# An antibody against nematode SRP9, mutant by mutant

A lysine juts from a helix of our target, the nematode signal recognition particle 9 kDa protein, and in the starting model both antibody chains converge on it. Every structure and binding outcome here is computed, not measured.

Our target: MTYFTNWDEFVKAVEKLHSMKPESCRFVTKYNHRDGKLSMKMTDDVVCVQFSTNQLQDVKRLEKLSASLMRSMVSFS

Our starting Fv: VH: EVQLVESGGGLVKPGGSLKLSCAASGFTISNTFMSWVRQSPEKRLEWVAEVLRLTGGKYYPDTLTGRFTISRDNAKNTLYLEMTSLRSEDTAMYYCASYFGGEDYWGQGTLVTVSA VL: DIVMTQSPSSLAVSVGEKVTMSCRSSQSLTDGYSRYYLLAWFQQKPGQSPKMLIYWASSRASGVPDRFTGSGSGTDFTLTISSVQAEDLAVYYCKQDELKSTFGGGTKLEIK

Predicted starting complex, target first:
Amino acid sequence: MTYFTNWDEFVKAVEKLHSMKPESCRFVTKYNHRDGKLSMKMTDDVVCVQFSTNQLQDVKRLEKLSASLMRSMVSFS
Amino acid sequence: EVQLVESGGGLVKPGGSLKLSCAASGFTISNTFMSWVRQSPEKRLEWVAEVLRLTGGKYYPDTLTGRFTISRDNAKNTLYLEMTSLRSEDTAMYYCASYFGGEDYWGQGTLVTVSA
Amino acid sequence: DIVMTQSPSSLAVSVGEKVTMSCRSSQSLTDGYSRYYLLAWFQQKPGQSPKMLIYWASSRASGVPDRFTGSGSGTDFTLTISSVQAEDLAVYYCKQDELKSTFGGGTKLEIK
């Protein structure tokens, strides 16, 4: 699993992984109430990339990325 | 057939501005990573701008940030590069390129010469 | 910036010979747990635009002959041509693509 600390690097990695097999990728967003961390993970079952944050401003970024991925994945289902 | 055709290059004086165009056919540019890559007279390749396909994030080398702006017009299926405050070291062949899923396409390039 | 250093700067070989060229990055390209290193190789024949040969260090792009092989990890990457053909006369560039891409200086391949 590749753990990113830079948002822009994470987004580019996610978009590149998605471009290879859009229909085979899946992602999970998880919020841990105890430590206040929001995580997003994306995988094609071979490569896994993850970004975690405790910053509230990153919630909007993750929501936008999630929405973009959801729109693209619906066109393949 | 996929095709990228750059235009808008030419001779410009230092401090000048130029806007390059890259007309795409055979595919939809909003579905791909789009970039500009330049090649100096010494044949060095340098990436100068990129726009991501899903989020639309735009990225530039630190040395070019603020001078170069990449943009897409999805209705015209055309990529642009706006260049300002041009210097002699910006003299190069400028290529438009696309990337998706392990395939790339490149145009023929458009020549920009920055000379007094 | 991640600096990409290619070697040799040029070489000349006969048709049928094996060629190996090197690309080294100033930082590791993605960690060692990923199968997808963000390293690509490009071929530029005289008078032509570049064309991708290899992406993710070792995956051949569409239409690329199997004599072209990419390998390596971390900071050290290699492009190998198992049996050089006359049409392989070109300059070969590596590129890292973590975020703000950088190219190597190129390796010029000449055919004797």
């Amino acid at each position: 699993m590749t753990y990113f600390t830079n948002w822009d690097e994470f987004v580019k990695a996610v978009e590149k992984l998605h471009s290879m097999k859009p229909e085979s990728c899946r992602f999970v967003t998880k919020y841990n109430h105890r430590d206040g961390k929001l995580s997003m993970k994306m995988t094609d079952d071979v490569v896994c990339v993850q970004f975690s944050t405790n910053q509230l401003q990153d919630v909007k970024r993750l929501e936008k990325l999630s929405a973009s991925l959801m729109r693209s994945m619906v066109s393949f289902s | 057939e996929v095709q990228l055709v750059e235009s808008g290059g030419g001779l410009v004086k230092p401090g000048g501005s130029l806007k390059l165009s890259c007309a795409a056919s055979g595919f939809t540019i909003s579905n791909t990573f789009m970039s500009w890559v330049r090649q100096s007279p010494e044949k060095r390749l340098e990436w100068v701008a990129e726009v991501l396909r899903l989020t639309g994030g735009k990225y530039y080398p630190d040395t070019l940030t603020g001078r170069f702006t990449i943009s897409r017009d999805n209705a015209k299926n055309t990529l642009y590069l706006e260049m300002t405050s041009l210097r002699s070291e910006d003299t190069a062949m400028y290529y438009c390129a696309s990337y998706f899923g392990g395939e790339d396409y490149w145009g023929q390039g458009t020549l920009v010469t920055v000379s007094a | 910036d991640i600096v990409m250093t290619q070697s040799p700067s040029s070489l000349a070989v006969s048709v049928g010979e094996k060629v190996t060229m090197s690309c080294r990055s100033s930082q590791s390209l993605t960690d060692g747990y990923s199968r997808y290193y963000l390293l690509a190789w490009f071929q530029q024949k005289p008078g032509q635009s570049p064309k991708m040969l290899i992406y993710w260090a070792s995956s051949r792009a569409s239409g690329v002959p199997d004599r072209f092989t990419g390998s390596g990890s971390g900071t050290d990457f290699t492009l190998t041509i198992s049996s050089v053909q006359a049409e392989d006369l070109a300059v070969y560039y590596c590129k890292q693509d973590e975020l703000k891409s950088t190219f190597g200086g190129g390796t010029k391949l000449e055919i004797k």

Numbering is sequential along each chain. Antibody residues carry HC (heavy chain) or LC (light chain); unprefixed residues are the target's. That lysine is Lys12, held between HC Glu50 and LC Asp97. Each mutant is built on, and compared with, the running best.

## 1. HC L52F + LC Y36I + LC S101R

HC Leu52 rests against Lys12 and Glu15, LC Tyr36 against Val47, and LC Ser101 grazes Lys12. With these substitutions, the binder is predicted to bind far less avidly. No reliable pose emerges, so we cannot single out a cause.

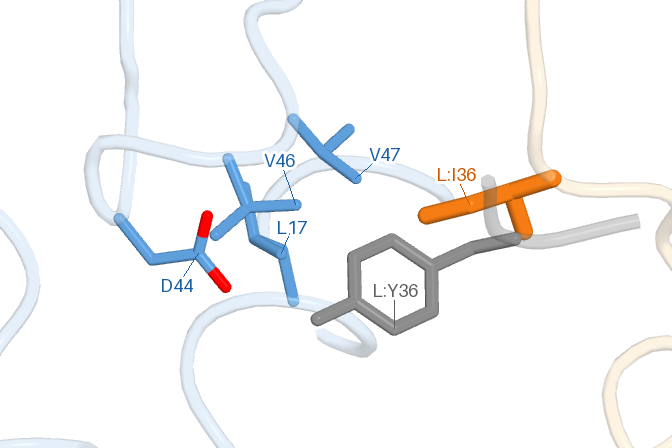
LC Y36I is overlaid on the earlier pose near Val46 and Val47, with old side chains gray, new ones orange and target residues blue throughout. Each close-up shows one of several predicted models, with close polar atoms joined by dashes; the text follows the consensus of the predictions, so the two can differ.

## 2. HC L52V + HC Y99F + LC S101I

We revisit HC Leu52 and LC Ser101 beside Lys12, adding HC Tyr99, which brushes Lys16 and Met20. The predicted binding verdict: worsened. Placement is again uncertain, leaving the decline unexplained.

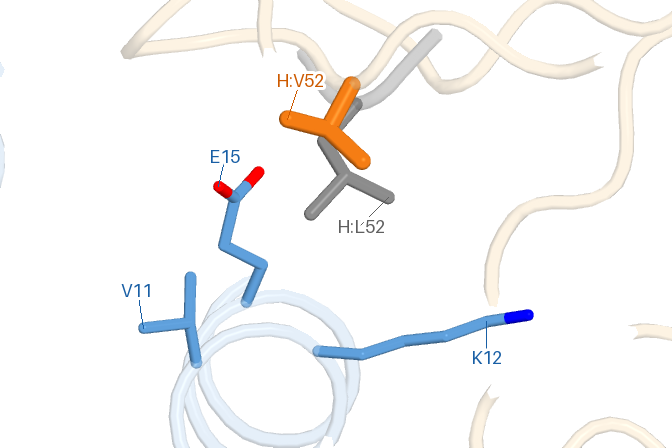
HC L52V is overlaid on the earlier pose beside Val11, Lys12 and Glu15.

## 3. HC L52F + LC S101H

Now only those two neighbors of Lys12 change. Adding this pair is expected to make binding much weaker. The model settles on no pose. Perhaps space around Lys12 is tight, but every mutant so far alters both positions, so we cannot separate them.

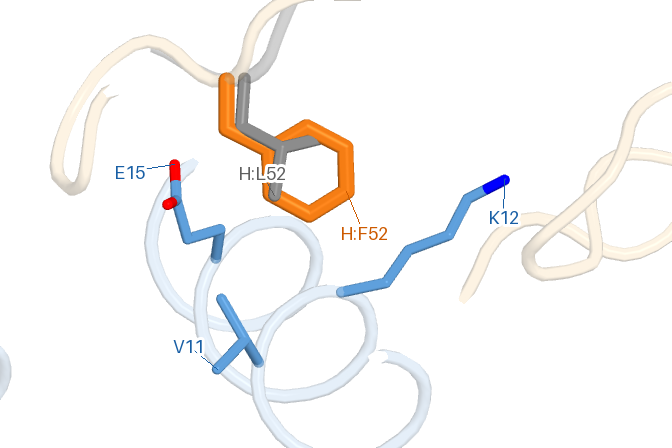
HC L52F is shown with Val11, Lys12 and Glu15.

## 4. LC Y33D + LC S34V

Two changes are made to the first light-chain loop, where LC Tyr33 skims Met1 and LC Ser34 skims Thr2 and Val47. The predicted outcome is an improvement, and this becomes the running best.

LC Asp33 lightly meets Met1 and Thr2, while LC Val34 has no stable contact. An acid might suit the target's amino terminus, but such faint contacts explain little.

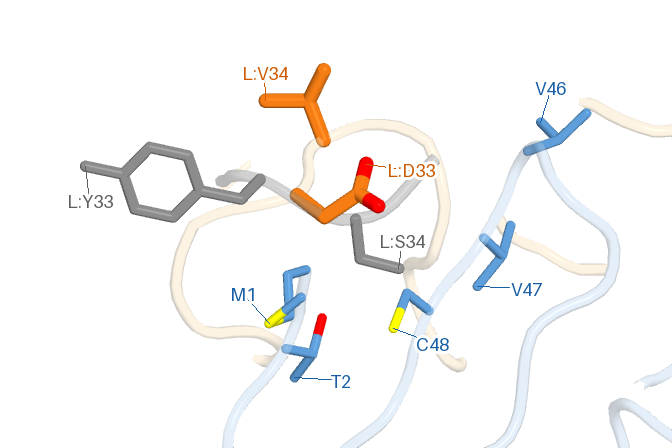
LC S34V + LC Y33D appear near Met1, Thr2 and Val47, with the old binder overlaid on the new pose.

## 5. HC F33R + LC R35S

HC Phe33 lies against Glu15 and Lys16; LC Arg35 just reaches Val46. What this pair produces in the prediction is far weaker binding. Without a trustworthy pose, neither substitution can be blamed individually.

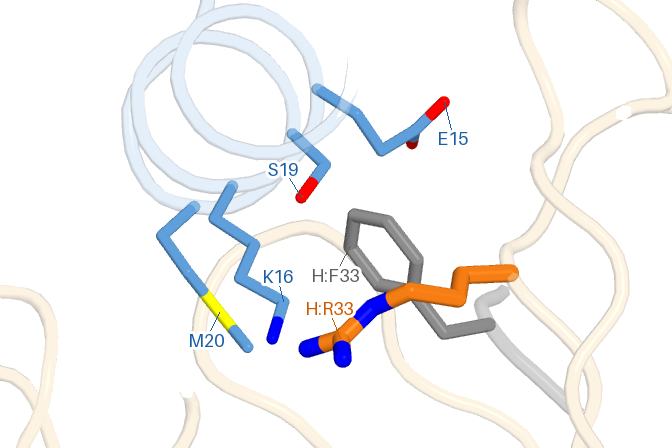
HC F33R is shown with Glu15, Lys16 and Ser19.

## 6. HC L54E + LC R35K + LC Y55D

HC Leu54 leans on Glu15 and His18, with a backbone hydrogen bond to Glu15. LC Arg35 grazes Val46, and the framework's LC Tyr55 covers Met20. My guess from the model is that these substitutions greatly weaken binding. No dependable pose results. Plausibly, acids are unwelcome beside negative Glu15 and greasy Met20.

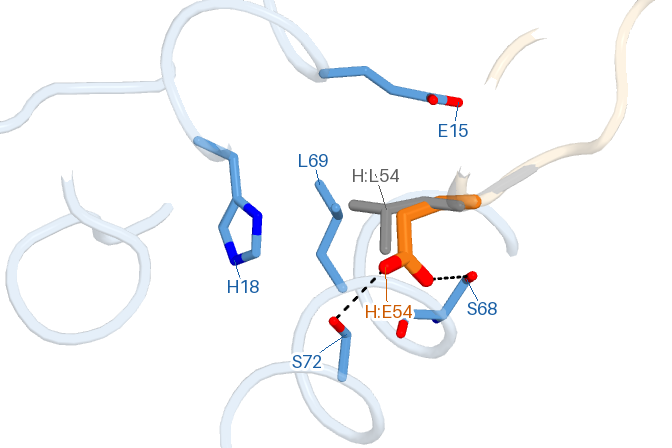
HC L54E is shown with Glu15, His18 and Leu69.

## 7. HC F33R

Here HC Phe33, against Glu15 and Lys16, changes alone. With HC F33R, the binder is predicted to bind more avidly, and we carry it forward.

The arginine packs against Glu15, despite nearing positive Lys12. HC Arg53 gains a salt bridge to Glu15 and HC Leu54 reaches Val14, while HC Thr55 loses its Glu15 hydrogen bonds. Positive charge around Glu15 probably helps. Evidently this substitution alone does not account for mutant 5.

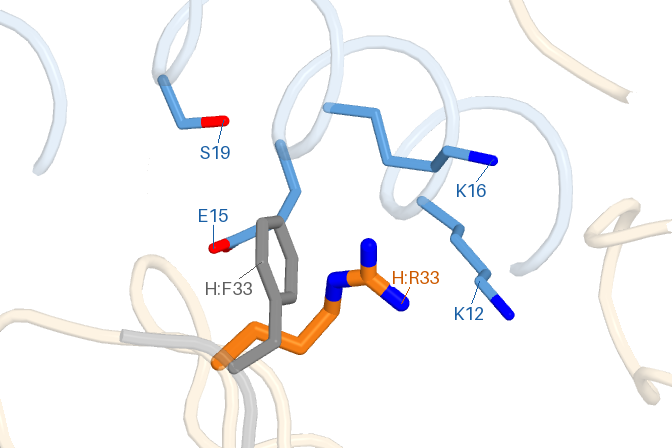
HC F33R is shown among Lys12, Glu15 and Lys16.

## 8. LC L99W

LC Leu99 nestles against Asp8, Glu9 and Lys12, its backbone hydrogen-bonding to Lys12. The computed binding verdict: greatly worsened.

Tryptophan touches the same residues, but that hydrogen bond disappears, as does LC Asp97's salt bridge to Lys12. The bulky ring likely pushes the loop off the lysine.

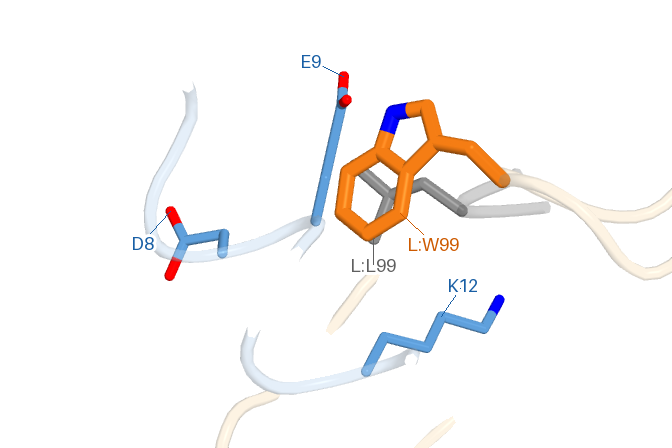
LC L99W is shown with Asp8, Glu9 and Lys12.

## 9. HC G101Y + LC Y55V

HC Gly101 brushes Ser19 and Met20, and LC Tyr55 rests on Met20. Adding these substitutions is expected to make binding much weaker. No convincing pose survives. Tyrosine may crowd the glycine's spot, or valine may leave Met20 uncovered.

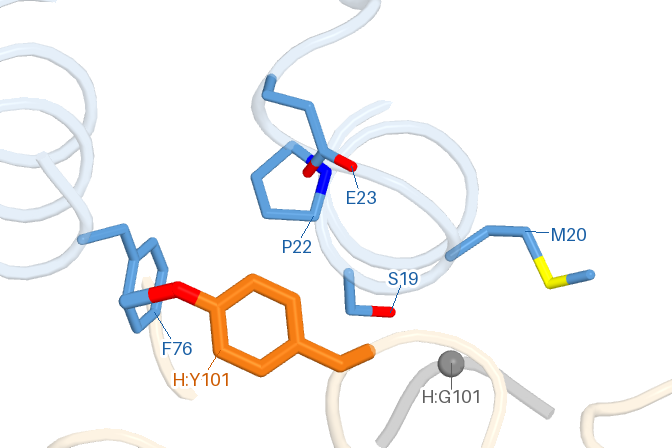
HC G101Y is shown with Ser19, Met20 and Phe76.

## 10. LC L38I + LC D97N + LC L99A

Three changes are made to the light chain. LC Leu38 grazes Lys16, LC Asp97 salt-bridges Lys12 and Lys16, and LC Leu99 contacts Asp8, Glu9 and Lys12. The predicted outcome is a steep decline, with no reliable placement. I suspect the lost charge on the lysines' shared partner, though alanine probably also gives up packing.

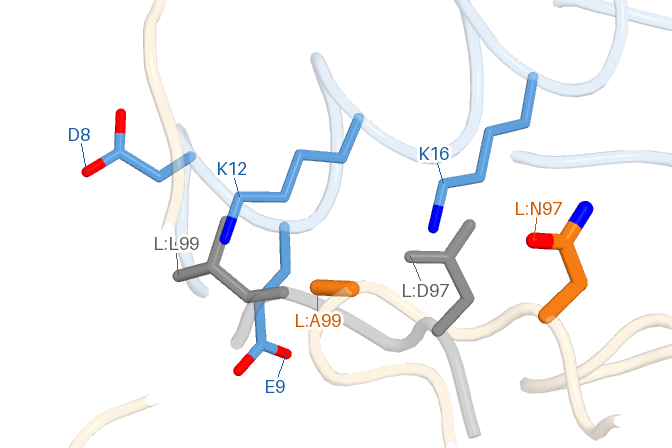
LC L99A + LC D97N are shown with Glu9, Lys12 and Lys16.

## 11. LC R35S + LC Y37M + LC E98K

LC Arg35 and LC Tyr37 have no lasting target contact. LC Glu98 sits near like-charged Glu9, its backbone hydrogen-bonding to Lys12. What the trio produces is tighter predicted binding, giving a new running best.

LC Lys98 salt-bridges Glu9, LC Met37 packs against Ala13, and LC Ser35 makes no stable contact. Turning repulsion into attraction is an appealing explanation, but no mutant isolates it.

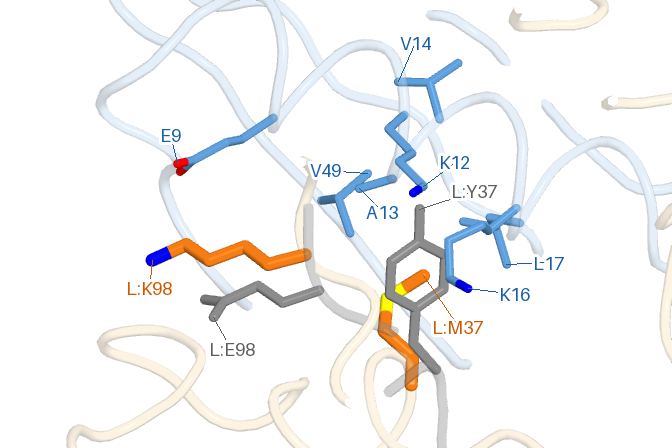
LC Y37M + LC E98K are shown with Glu9, Lys12 and Ala13.

## 12. HC T55I + LC G32S + LC L38Y

HC Thr55 lies on Val11, LC Gly32 skims Thr2, and LC Leu38 packs against Lys16. My guess, following the prediction, is that this combination weakens binding.

HC Ile55 adds Lys64 and Leu65, but LC Tyr38 only grazes Lys16, and the first light-chain loop loses contacts with Thr2 and Phe4. Those losses may outweigh the added packing.

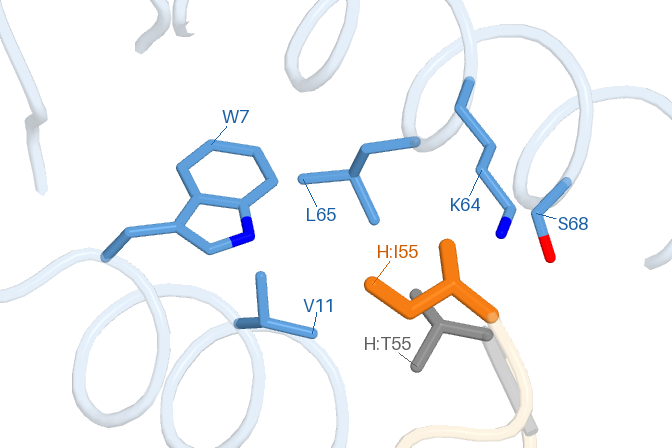
HC T55I is shown with Val11, Lys64 and Leu65.

## 13. HC R53N + HC F100V + LC L99M

HC Arg53 hydrogen-bonds to Glu15, His18 and Ser72; HC Phe100 covers Ser19 and Phe76; LC Leu99 meets Asp8, Glu9 and Lys12. With these substitutions, the binder is expected to bind far less avidly.

LC Met99 preserves leucine's contacts. HC Asn53, however, loses His18 and the packing against Glu15, and HC Val100 loses steady contact altogether. The shortened heavy-chain side chains are the likelier cause.

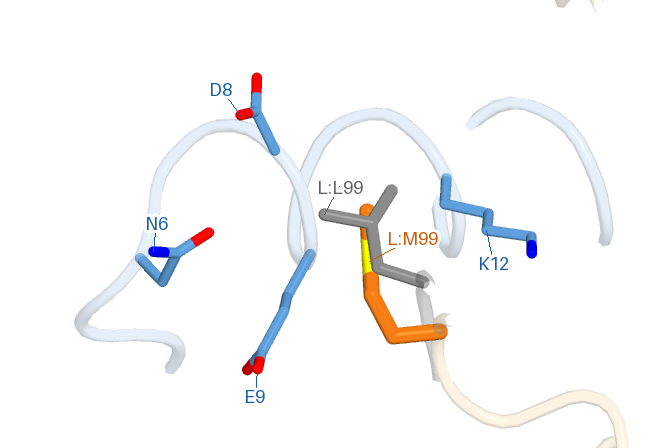
LC L99M is shown with Asp8, Glu9 and Lys12.

## 14. LC T30S + LC G32S

LC Thr30 rests on Thr2 and Phe4, while LC Gly32 brushes Thr2. The predicted binding verdict: roughly steady, so the running best stays.

LC Ser30 lets go and LC Ser32 takes up Thr2. Hydrogen bonds to Met1 and Thr2 vanish as others form to Lys16, perhaps an even trade.

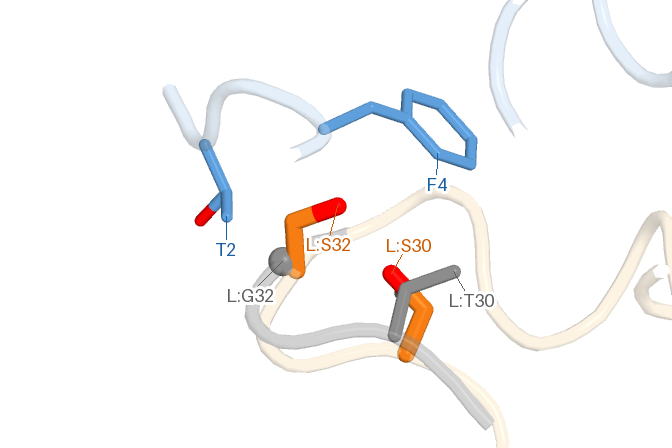
LC T30S + LC G32S are shown with Thr2 and Phe4.

## 15. LC Y36K

LC Tyr36 now only skims Val47. Adding LC Y36K should leave predicted binding about the same, and we keep the tyrosine.

The lysine finds no stable partner, and the loop's hydrogen bonds around Thr2 reshuffle. This position seems peripheral.

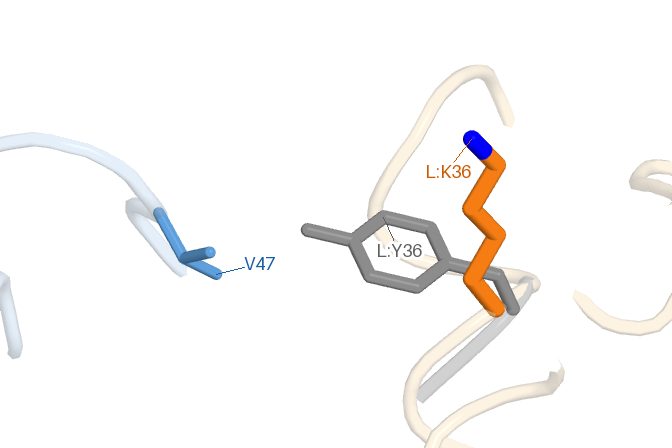
LC Y36K is shown with Val47.

## 16. HC Y59N + HC G101S + LC L38I

Three changes are made: at HC Tyr59, which packs against and hydrogen-bonds to Asp8; at HC Gly101, whose backbone bonds to Ser19; and at LC Leu38, against Lys16. The computed outcome is a decline.

HC Asn59 loses Asp8, HC Ser101 loses the Ser19 bond, and LC Ile38 only brushes Lys16. Each loss could contribute.

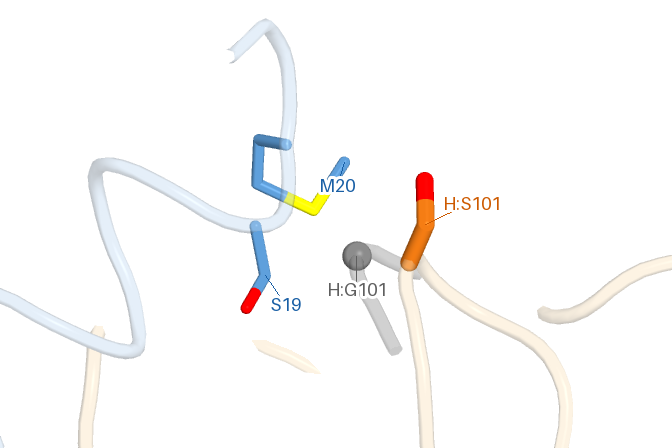
HC G101S is shown with Ser19 and Met20.

## 17. HC R53L + HC L54N

HC Arg53 bonds to Glu15, His18 and Ser72. HC Leu54 packs among Val14, Glu15 and Leu69, its backbone bonding to Glu15 and Ser68. What this pair produces is much weaker modelled binding.

HC Leu53 retains Glu15 but drops His18 and Ser72, while HC Asn54 merely grazes Ser68. The site apparently prefers polar then hydrophobic, and this mutant reverses them.

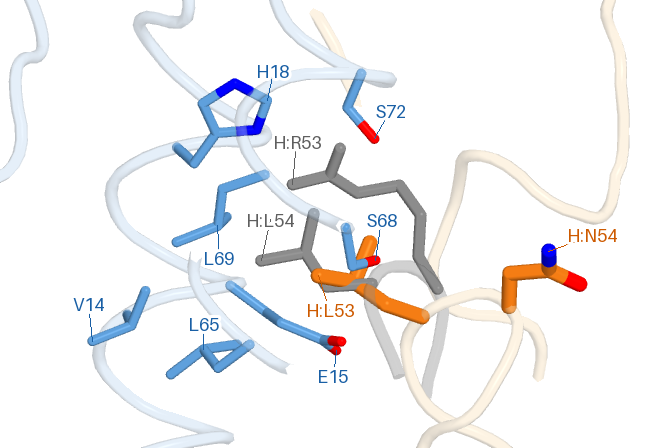
HC R53L + HC L54N are shown with Val14, Glu15, His18 and Leu69.

## 18. HC E50Y + HC L52F + HC Y59N

HC Glu50 salt-bridges Lys12, HC Leu52 packs against it, and HC Tyr59 holds Asp8. My guess from the model is that these substitutions sharply weaken binding.

HC Tyr50 touches Lys12 without the salt bridge, HC Phe52 spreads from Asp8 to Glu15, and HC Asn59 scarcely reaches Asp8. Extra packing probably cannot replace the lost polar bonds.

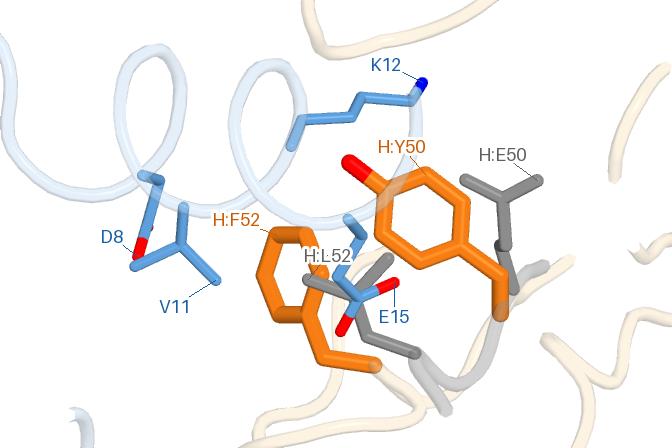
HC L52F + HC E50Y are shown with Asp8, Val11, Lys12 and Glu15.

## What this target wants

The overall best is mutant 11, carrying HC F33R + LC Y33D + LC S34V + LC R35S + LC Y37M + LC E98K. Its predicted binding is far better than the starting design's, with moderate confidence in the interface.

Its sequence: VH: EVQLVESGGGLVKPGGSLKLSCAASGFTISNTRMSWVRQSPEKRLEWVAEVLRLTGGKYYPDTLTGRFTISRDNAKNTLYLEMTSLRSEDTAMYYCASYFGGEDYWGQGTLVTVSA VL: DIVMTQSPSSLAVSVGEKVTMSCRSSQSLTDGDVSYMLLAWFQQKPGQSPKMLIYWASSRASGVPDRFTGSGSGTDFTLTISSVQAEDLAVYYCKQDKLKSTFGGGTKLEIK

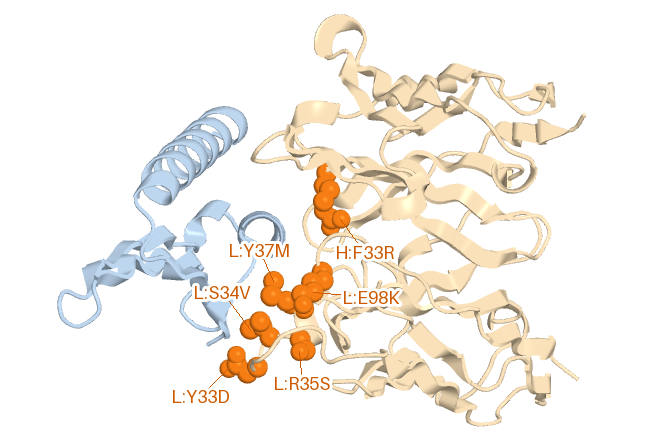
The final complex shows the target in pale blue, the binder in pale orange and the changed side chains as orange spheres.

The predictions favor matching the helix's charges: acids at HC 50 and LC 97 for Lys12 and Lys16, lysine at LC 98 for Glu9, and arginines at HC 33 and HC 53 around Glu15. They favor leucine at HC 52, HC 54 and LC 99, glycine at HC 101, and aromatics at HC 59, HC 100 and LC 55 for Asp8, Phe76 and Met20. The light-chain loop near Thr2 appears more forgiving.

They disfavor bulk beside Lys12, removing its acidic partners, and polar replacements for HC Leu54. Most of these preferences come from combined substitutions; the most direct evidence is for arginine at HC 33 and against tryptophan at LC 99.